The target was Immunity protein 50 from Bacillaceae: MWYENLEENYFLKSLYNEIPKLENIRIEGIYIKEEGRKVTLHFDMPFYAEKPPKKWANLGYNSIALEVDIFDIHSLEMKTLSDTYRGNIEINKDDQGLIEINITGEVTAKIKADAGLIQSINGYINGALEKE

The starting nanobody, numbered sequentially along its chain, was: ELQLVESGGGLVQAGGSLTVSCAASGDLSGVRSMGWSRQAPGKERELVAEIYRSDYIFYADTVKGRFTISRDNAKNTLYLQMNSLKPEDTAMYYCAARVWDDGEDTTHWGQGTQVTVSG

This is the structural model for those sequences.
Amino acid sequence: MWYENLEENYFLKSLYNEIPKLENIRIEGIYIKEEGRKVTLHFDMPFYAEKPPKKWANLGYNSIALEVDIFDIHSLEMKTLSDTYRGNIEINKDDQGLIEINITGEVTAKIKADAGLIQSINGYINGALEKE
Amino acid sequence: ELQLVESGGGLVQAGGSLTVSCAASGDLSGVRSMGWSRQAPGKERELVAEIYRSDYIFYADTVKGRFTISRDNAKNTLYLQMNSLKPEDTAMYYCAARVWDDGEDTTHWGQGTQVTVSG
Repeated sequence: MWYENLEENYFLKSLYNEIPKLENIRIEGIYIKEEGRKVTLHFDMPFYAEKPPKKWANLGYNSIALEVDIFDIHSLEMKTLSDTYRGNIEINKDDQGLIEINITGEVTAKIKADAGLIQSINGYINGALEKE
Repeated sequence: ELQLVESGGGLVQAGGSLTVSCAASGDLSGVRSMGWSRQAPGKERELVAEIYRSDYIFYADTVKGRFTISRDNAKNTLYLQMNSLKPEDTAMYYCAARVWDDGEDTTHWGQGTQVTVSG
């Protein structure tokens, strides 16, 4: 599973009975930082928490956004075909212990790096999911 | 209540070494990382080093290879060993803990310990 190759996955595990695959998800952004040494992926989980924190339930949150930091980039390739980013994210470790991230869909990317971690987990209200 | 108390700061000559410590007490459940930040007069606070629950370690480029972060979980104490010190390392050094509590990720700060590098 994609999250097993990331550091700091403990708190994400507390939100789900079984953490879903990242298929056809909203990718809010891909950010290149620190002169190319770090990439940050901003994306939504495919569905809201099955076991939400009480504070999120009290605030009426219906969506979860993740920030995943990828460190010590060895290579980065990216192509976009659209002005919206929906896609799939797979994260694996190779035989040398490097992290390989493959994004497919309306944006494609291949990232090879030393490590990745879940930097933040934020609940929010996605207006498209609210009743009118 | 989580409390962080730094110690070990002082005056040291350029090229020298110094270790600062941070004793953590109170409710440590939910701590996802602990680290050191520093602030020189007239500058913004900058992250120096961070150690995550998983033992993953981050260092700022300016200190990489000279500073070593470590922790003693039995004593709930975080350390920063600073070697090959330079005058530009002069700053107030703050211990920080990032805590996940019921969906909130917040940072708790100590009061700081002054490190002054002369020469």

All structures and effects on binding described here were predicted computationally, not measured.

The first candidate, Gly30Arg + Tyr52Asp, was predicted to be very harmful. In the starting design, Tyr52 in CDR2 lay against target Glu8 and Leu117 and hydrogen-bonded to target Gln119, while Gly30 in CDR1 only grazed target Phe11. The variant could not be placed with confidence. Trading a ring for a carboxylate beside a glutamate was a plausible cause, but the two substitutions could not be judged separately.

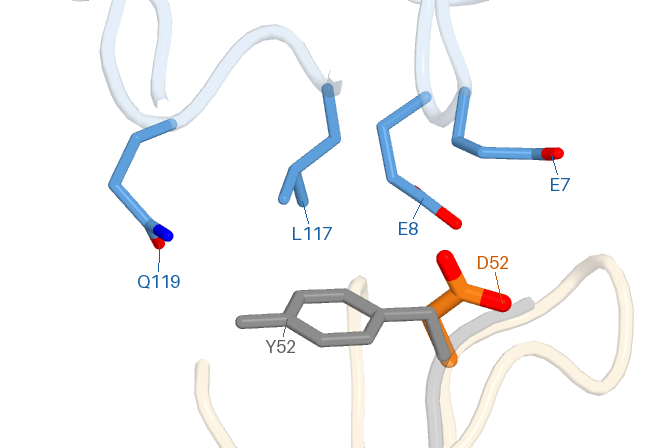
Tyr52Asp laid onto the earlier design's pose, with the old side chain gray, the new one orange, and target Glu7, Glu8, Leu117 and Gln119 blue. Throughout, dashed lines are the polar contacts of just the one model drawn; the text counts only contacts that most of the models share.

With Tyr52Arg alone, computed binding went down sharply. Arginine might seem a natural partner for target Glu8, yet no reliable pose emerged. The site probably valued the flat ring against target Leu117 more than a complementary charge.

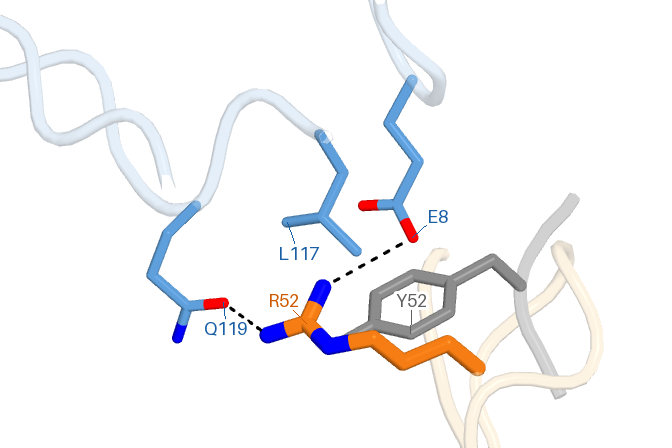
Tyr52Arg beside target Glu8, Leu117 and Gln119.

Ser54Tyr, also in CDR2, had a strongly negative predicted effect. The serine had hydrogen-bonded to target Glu7 and Glu8, with a further bond from its backbone to that same Glu8. The variant had no convincing pose, and I suspect that tyrosine was too long to put its hydroxyl where serine's had been.

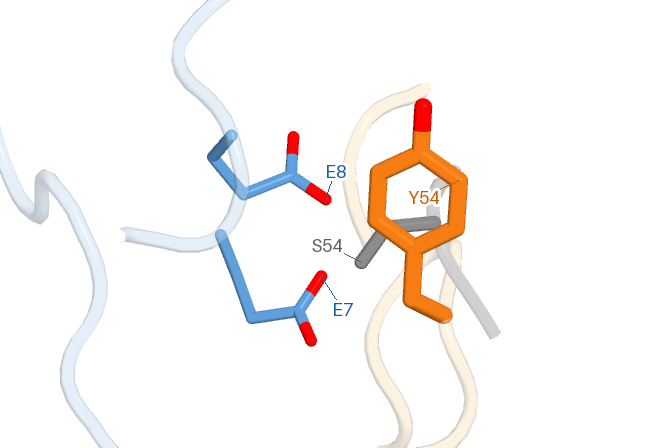
Ser54Tyr with target Glu7 and Glu8.

In CDR3, Trp100Pro + Asp101Tyr was predicted to be severely harmful. Trp100 had nestled among target Phe11, Trp56 and Ile121, whereas Asp101 hardly reached target Lys55. Proline would cover little of that hydrophobic patch and would constrain the loop, which may explain why the docking became uncertain, although the tyrosine could also have contributed.

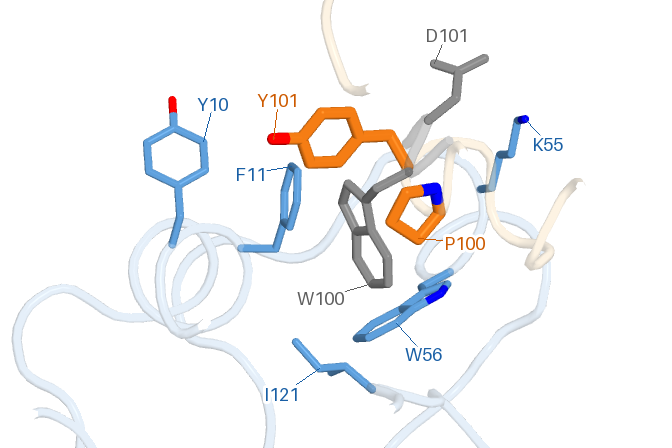
Trp100Pro + Asp101Tyr laid onto the earlier design's pose, with target Tyr10, Phe11, Lys55, Trp56 and Ile121.

Computed binding went down steeply for Arg32Ser + Tyr52Phe. Arg32 in CDR1 had rested on target Phe11 and hydrogen-bonded to the backbone of target Ile118 and Gln119. Serine offered far less packing surface, and phenylalanine lacked the hydroxyl for bonding to target Gln119. Either loss could have mattered, and there was no trustworthy pose to inspect.

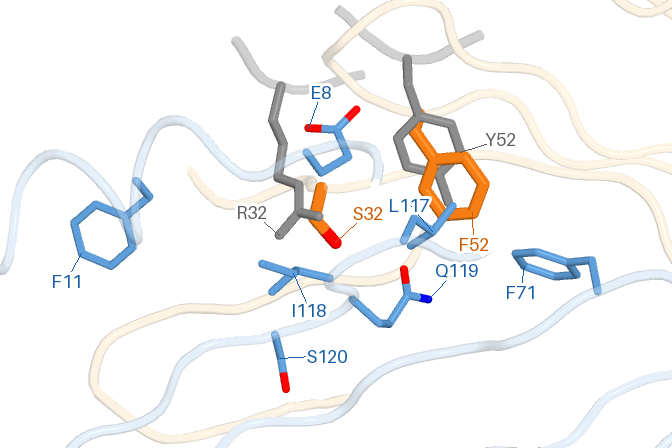
Arg32Ser + Tyr52Phe among target Glu8, Phe11, Phe71, Leu117, Ile118, Gln119 and Ser120.

The predicted effect of Gly103Asp was large and negative. The backbone of this CDR3 glycine had hydrogen-bonded to target Trp56, and the variant found no settled position. The loop may have needed a conformation that glycine adopts easily, or simply had no room for a side chain.

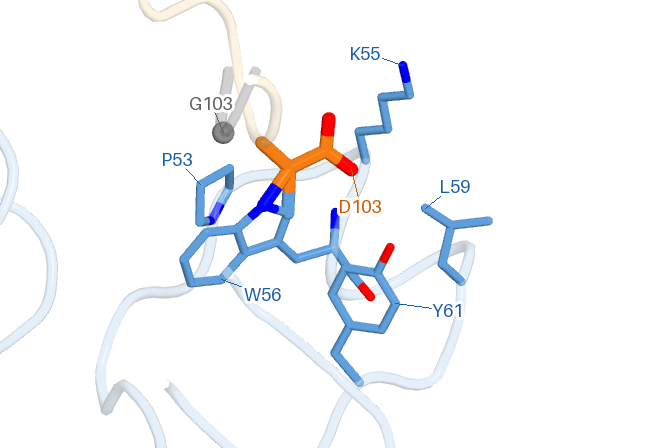
Gly103Asp near target Pro53, Lys55, Trp56, Leu59 and Tyr61.

Arg32Val was predicted to be very harmful. Valine could not make the arginine's bonds to the target backbone and was perhaps too short to compensate by packing against target Phe11. No dependable pose was available to check this, and the starting design remained the incumbent.

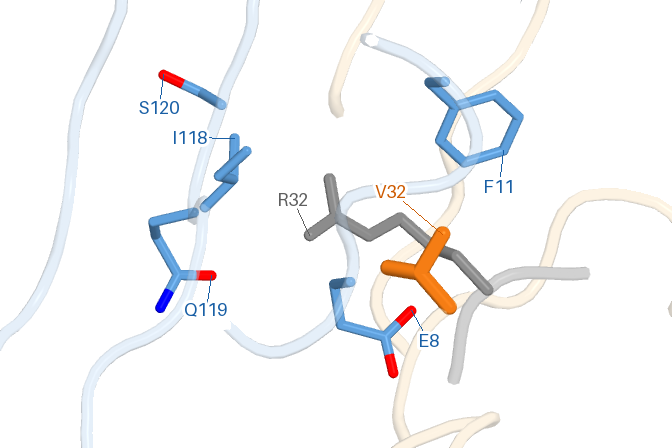
Arg32Val with target Glu8, Phe11, Ile118, Gln119 and Ser120.

With Gly30Val + Tyr56Phe, computed binding went up, and this candidate became the incumbent. In CDR2, Phe56 kept the tyrosine's contacts with target Glu7, Phe71 and Ala115 and added target Leu117, so a ring without a hydroxyl may have suited this largely nonpolar surface. Val30 made no persistent contact with the target, but an indirect effect on CDR1 was possible, and neither substitution could claim the credit alone.

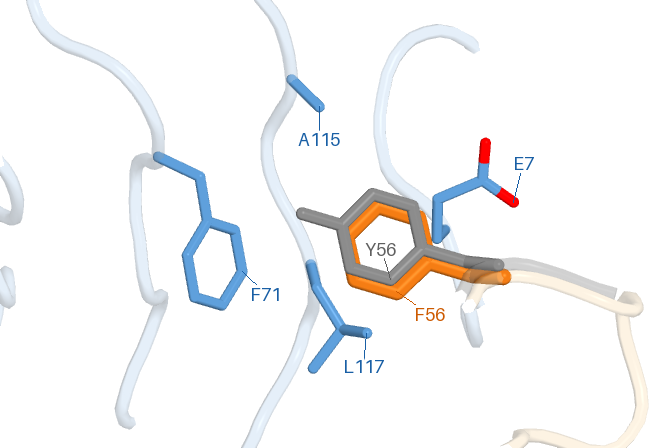
Tyr56Phe against target Glu7, Phe71, Ala115 and Leu117.

On that background, Tyr52Phe + Arg98Met had a negative predicted effect. Phe52 still lay against target Glu8 and Leu117 but no longer bonded to target Gln119. Arg98 in CDR3 had held both the side chain and the backbone of that glutamine, whereas Met98 made no lasting contact. Binder Arg32 also lost its bond to the backbone of target Ile118. Together the substitutions seemed to thin out the polar network along this target strand.

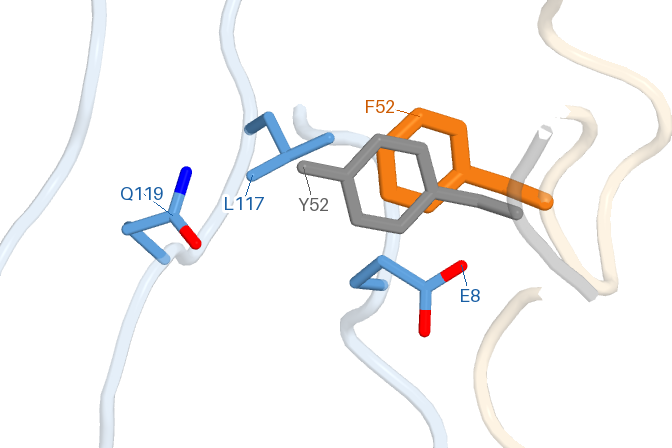
Tyr52Phe beside target Glu8, Leu117 and Gln119.

Phe58Tyr was predicted to be helpful and was carried forward. This CDR2 ring had touched only target Phe71. As tyrosine it kept that contact while also packing against target Glu34 and hydrogen-bonding to it. The hydroxyl probably paid off because an acceptor lay within reach of a ring that was already seated.

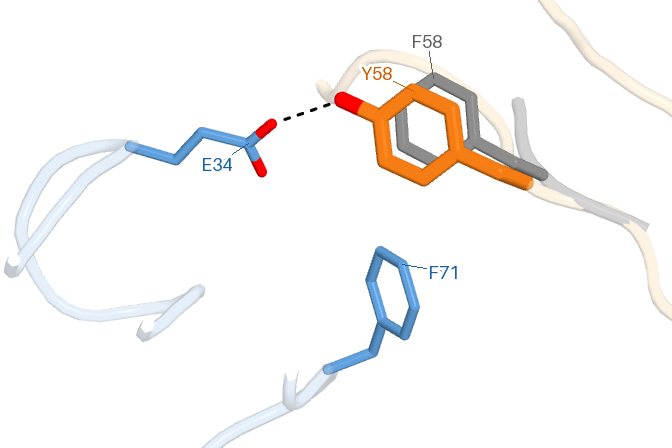
Phe58Tyr with target Glu34 and Phe71.

Against the new incumbent, Arg98Ser sent computed binding down. The short serine made no consistent target contact, so the hydrogen bonds to target Gln119 disappeared, and binder Trp100 also came away from target Trp56. This suggested that the arginine both gripped the strand and helped position CDR3.

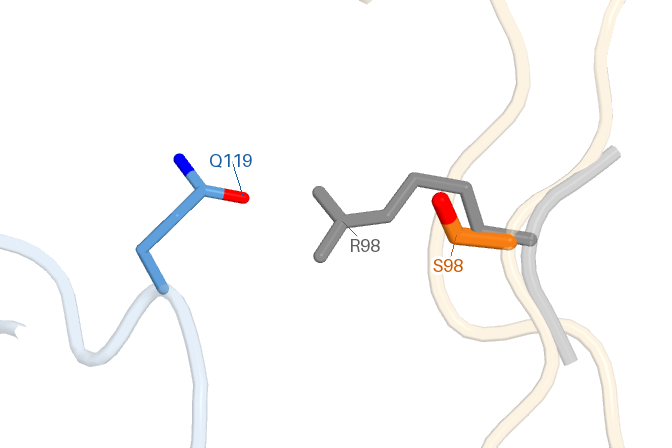
Arg98Ser and target Gln119.

For Asp102Lys, the predicted effect was strongly negative. Asp102 in CDR3 had leaned on target Lys54 and hydrogen-bonded to the backbone of target Lys54 and Lys55, while the new lysine merely brushed target Pro53 and Lys55. A carboxylate can accept bonds from backbone amides and lysine cannot, and the added positive charge was probably unwelcome beside two target lysines.

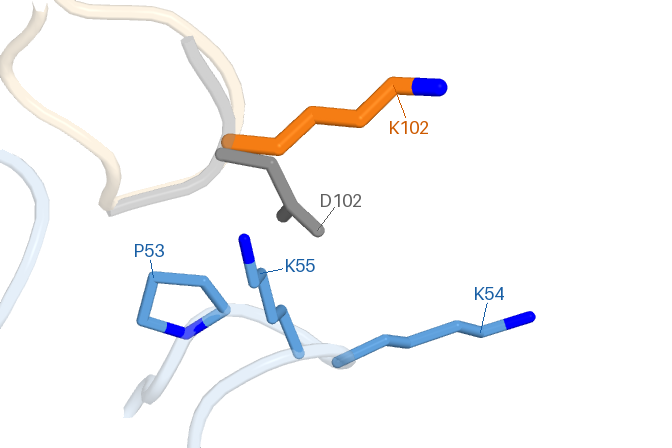
Asp102Lys near target Pro53, Lys54 and Lys55.

Computed binding went up with Arg32Ile, which joined the incumbent. Isoleucine gave up the bonds to the backbone of target Ile118 and Gln119 but stayed against target Phe11. Elsewhere, binder Arg53 gained contact with that phenylalanine, binder Asp101 gained a salt bridge and a backbone hydrogen bond to target Lys55, and framework Asp61 no longer sat close to the like-charged target Glu34. Isoleucine may have supplied enough nonpolar bulk while letting the interface resettle. Its extra carbon could explain the contrast with valine, although valine had been tried on an earlier background.

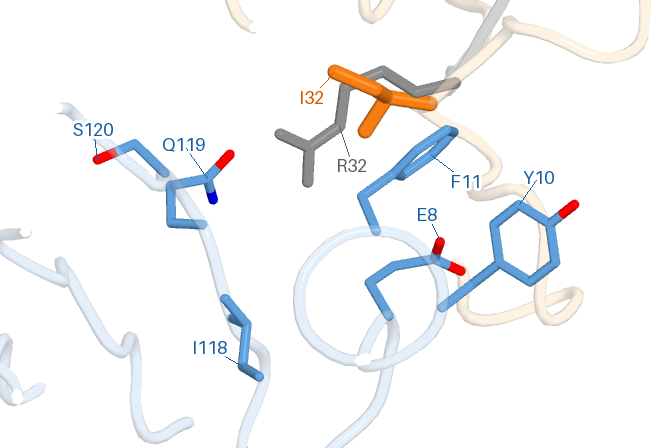
Arg32Ile among target Glu8, Tyr10, Phe11, Ile118, Gln119 and Ser120.

Arg53Gly was predicted to be harmless but brought no gain, so the incumbent stood. Arg53 in CDR2 had covered target Tyr10 and Phe11 and bonded through its backbone to target Glu8, which the glycine only skimmed. Binder Lys64 gained a salt bridge to target Asp72, while binder Asp61 again approached target Glu34. These changes may have offset one another, but the contacts did not clearly explain the tolerance.

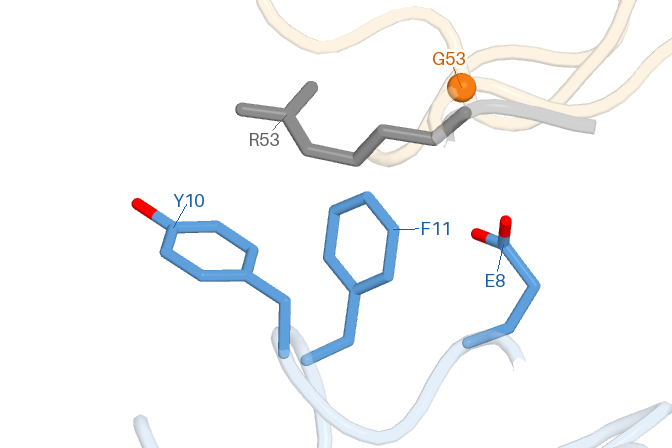
Arg53Gly with target Glu8, Tyr10 and Phe11.

Arg98Ser + Asp105Ser drove computed binding far down. Arg98 had been hydrogen-bonded to target Gln119, which Asp105 in CDR3 scarcely touched, and the variant could not be reliably placed. The drop exceeded that for Arg98Ser alone. Asp105 may have supported the loop, or Arg98 may have mattered more once binder residue 32 no longer bonded to the same strand.

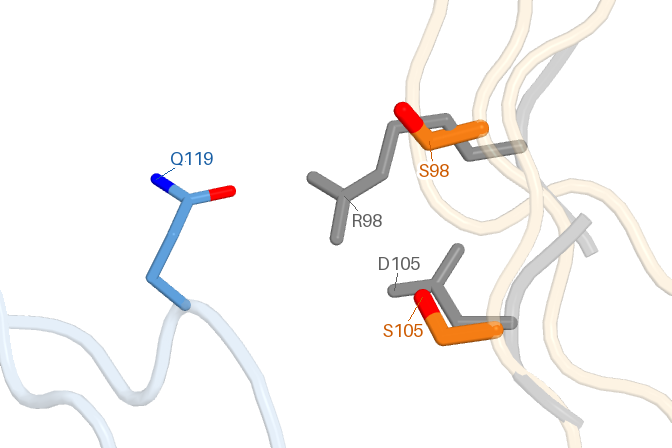
Arg98Ser + Asp105Ser beside target Gln119.

The best design overall carried Gly30Val + Arg32Ile + Tyr56Phe + Phe58Tyr, had a confidently modelled interface, and was predicted to bind far better than the start: ELQLVESGGGLVQAGGSLTVSCAASGDLSVVISMGWSRQAPGKERELVAEIYRSDFIYYADTVKGRFTISRDNAKNTLYLQMNSLKPEDTAMYYCAARVWDDGEDTTHWGQGTQVTVSG

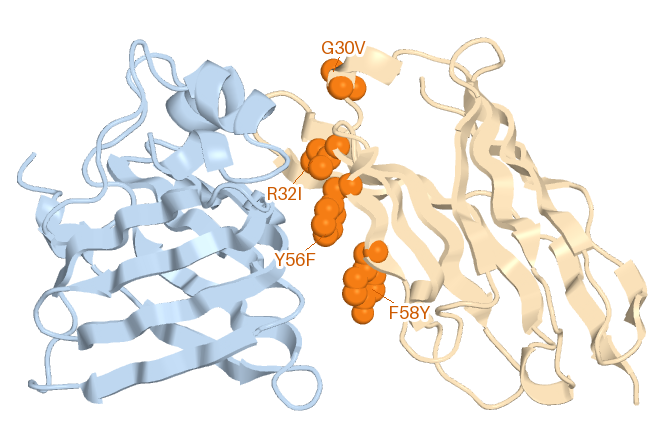
The whole final complex, with the target pale blue, the binder pale orange and the side chains that differ from the start as orange spheres.

Taken together, the predictions favored nonpolar side chains on the target's hydrophobic patches: Trp100 against target Phe11, Trp56 and Ile121, Ile32 against target Phe11, and Phe56 against target Phe71 and Ala115. Around these they favored well-placed hydrogen bonds, from Tyr52 and Arg98 to target Gln119, from the small Ser54 to target Glu7 and Glu8, and from Tyr58 to target Glu34. The preferred design met the target's Lys54 and Lys55 region with acidic Asp101, Asp102 and Glu104, kept Gly103 in that loop, and paired framework Asp61 with target Arg37. Binder position 53 tolerated losing its side chain. The substitutions to avoid in the binder, by these predictions, were a charge at 52, bulk at 54, valine or probably serine at 32, loss of arginine at 98, a positive charge at 102, aspartate at 103 and, most likely, proline at 100.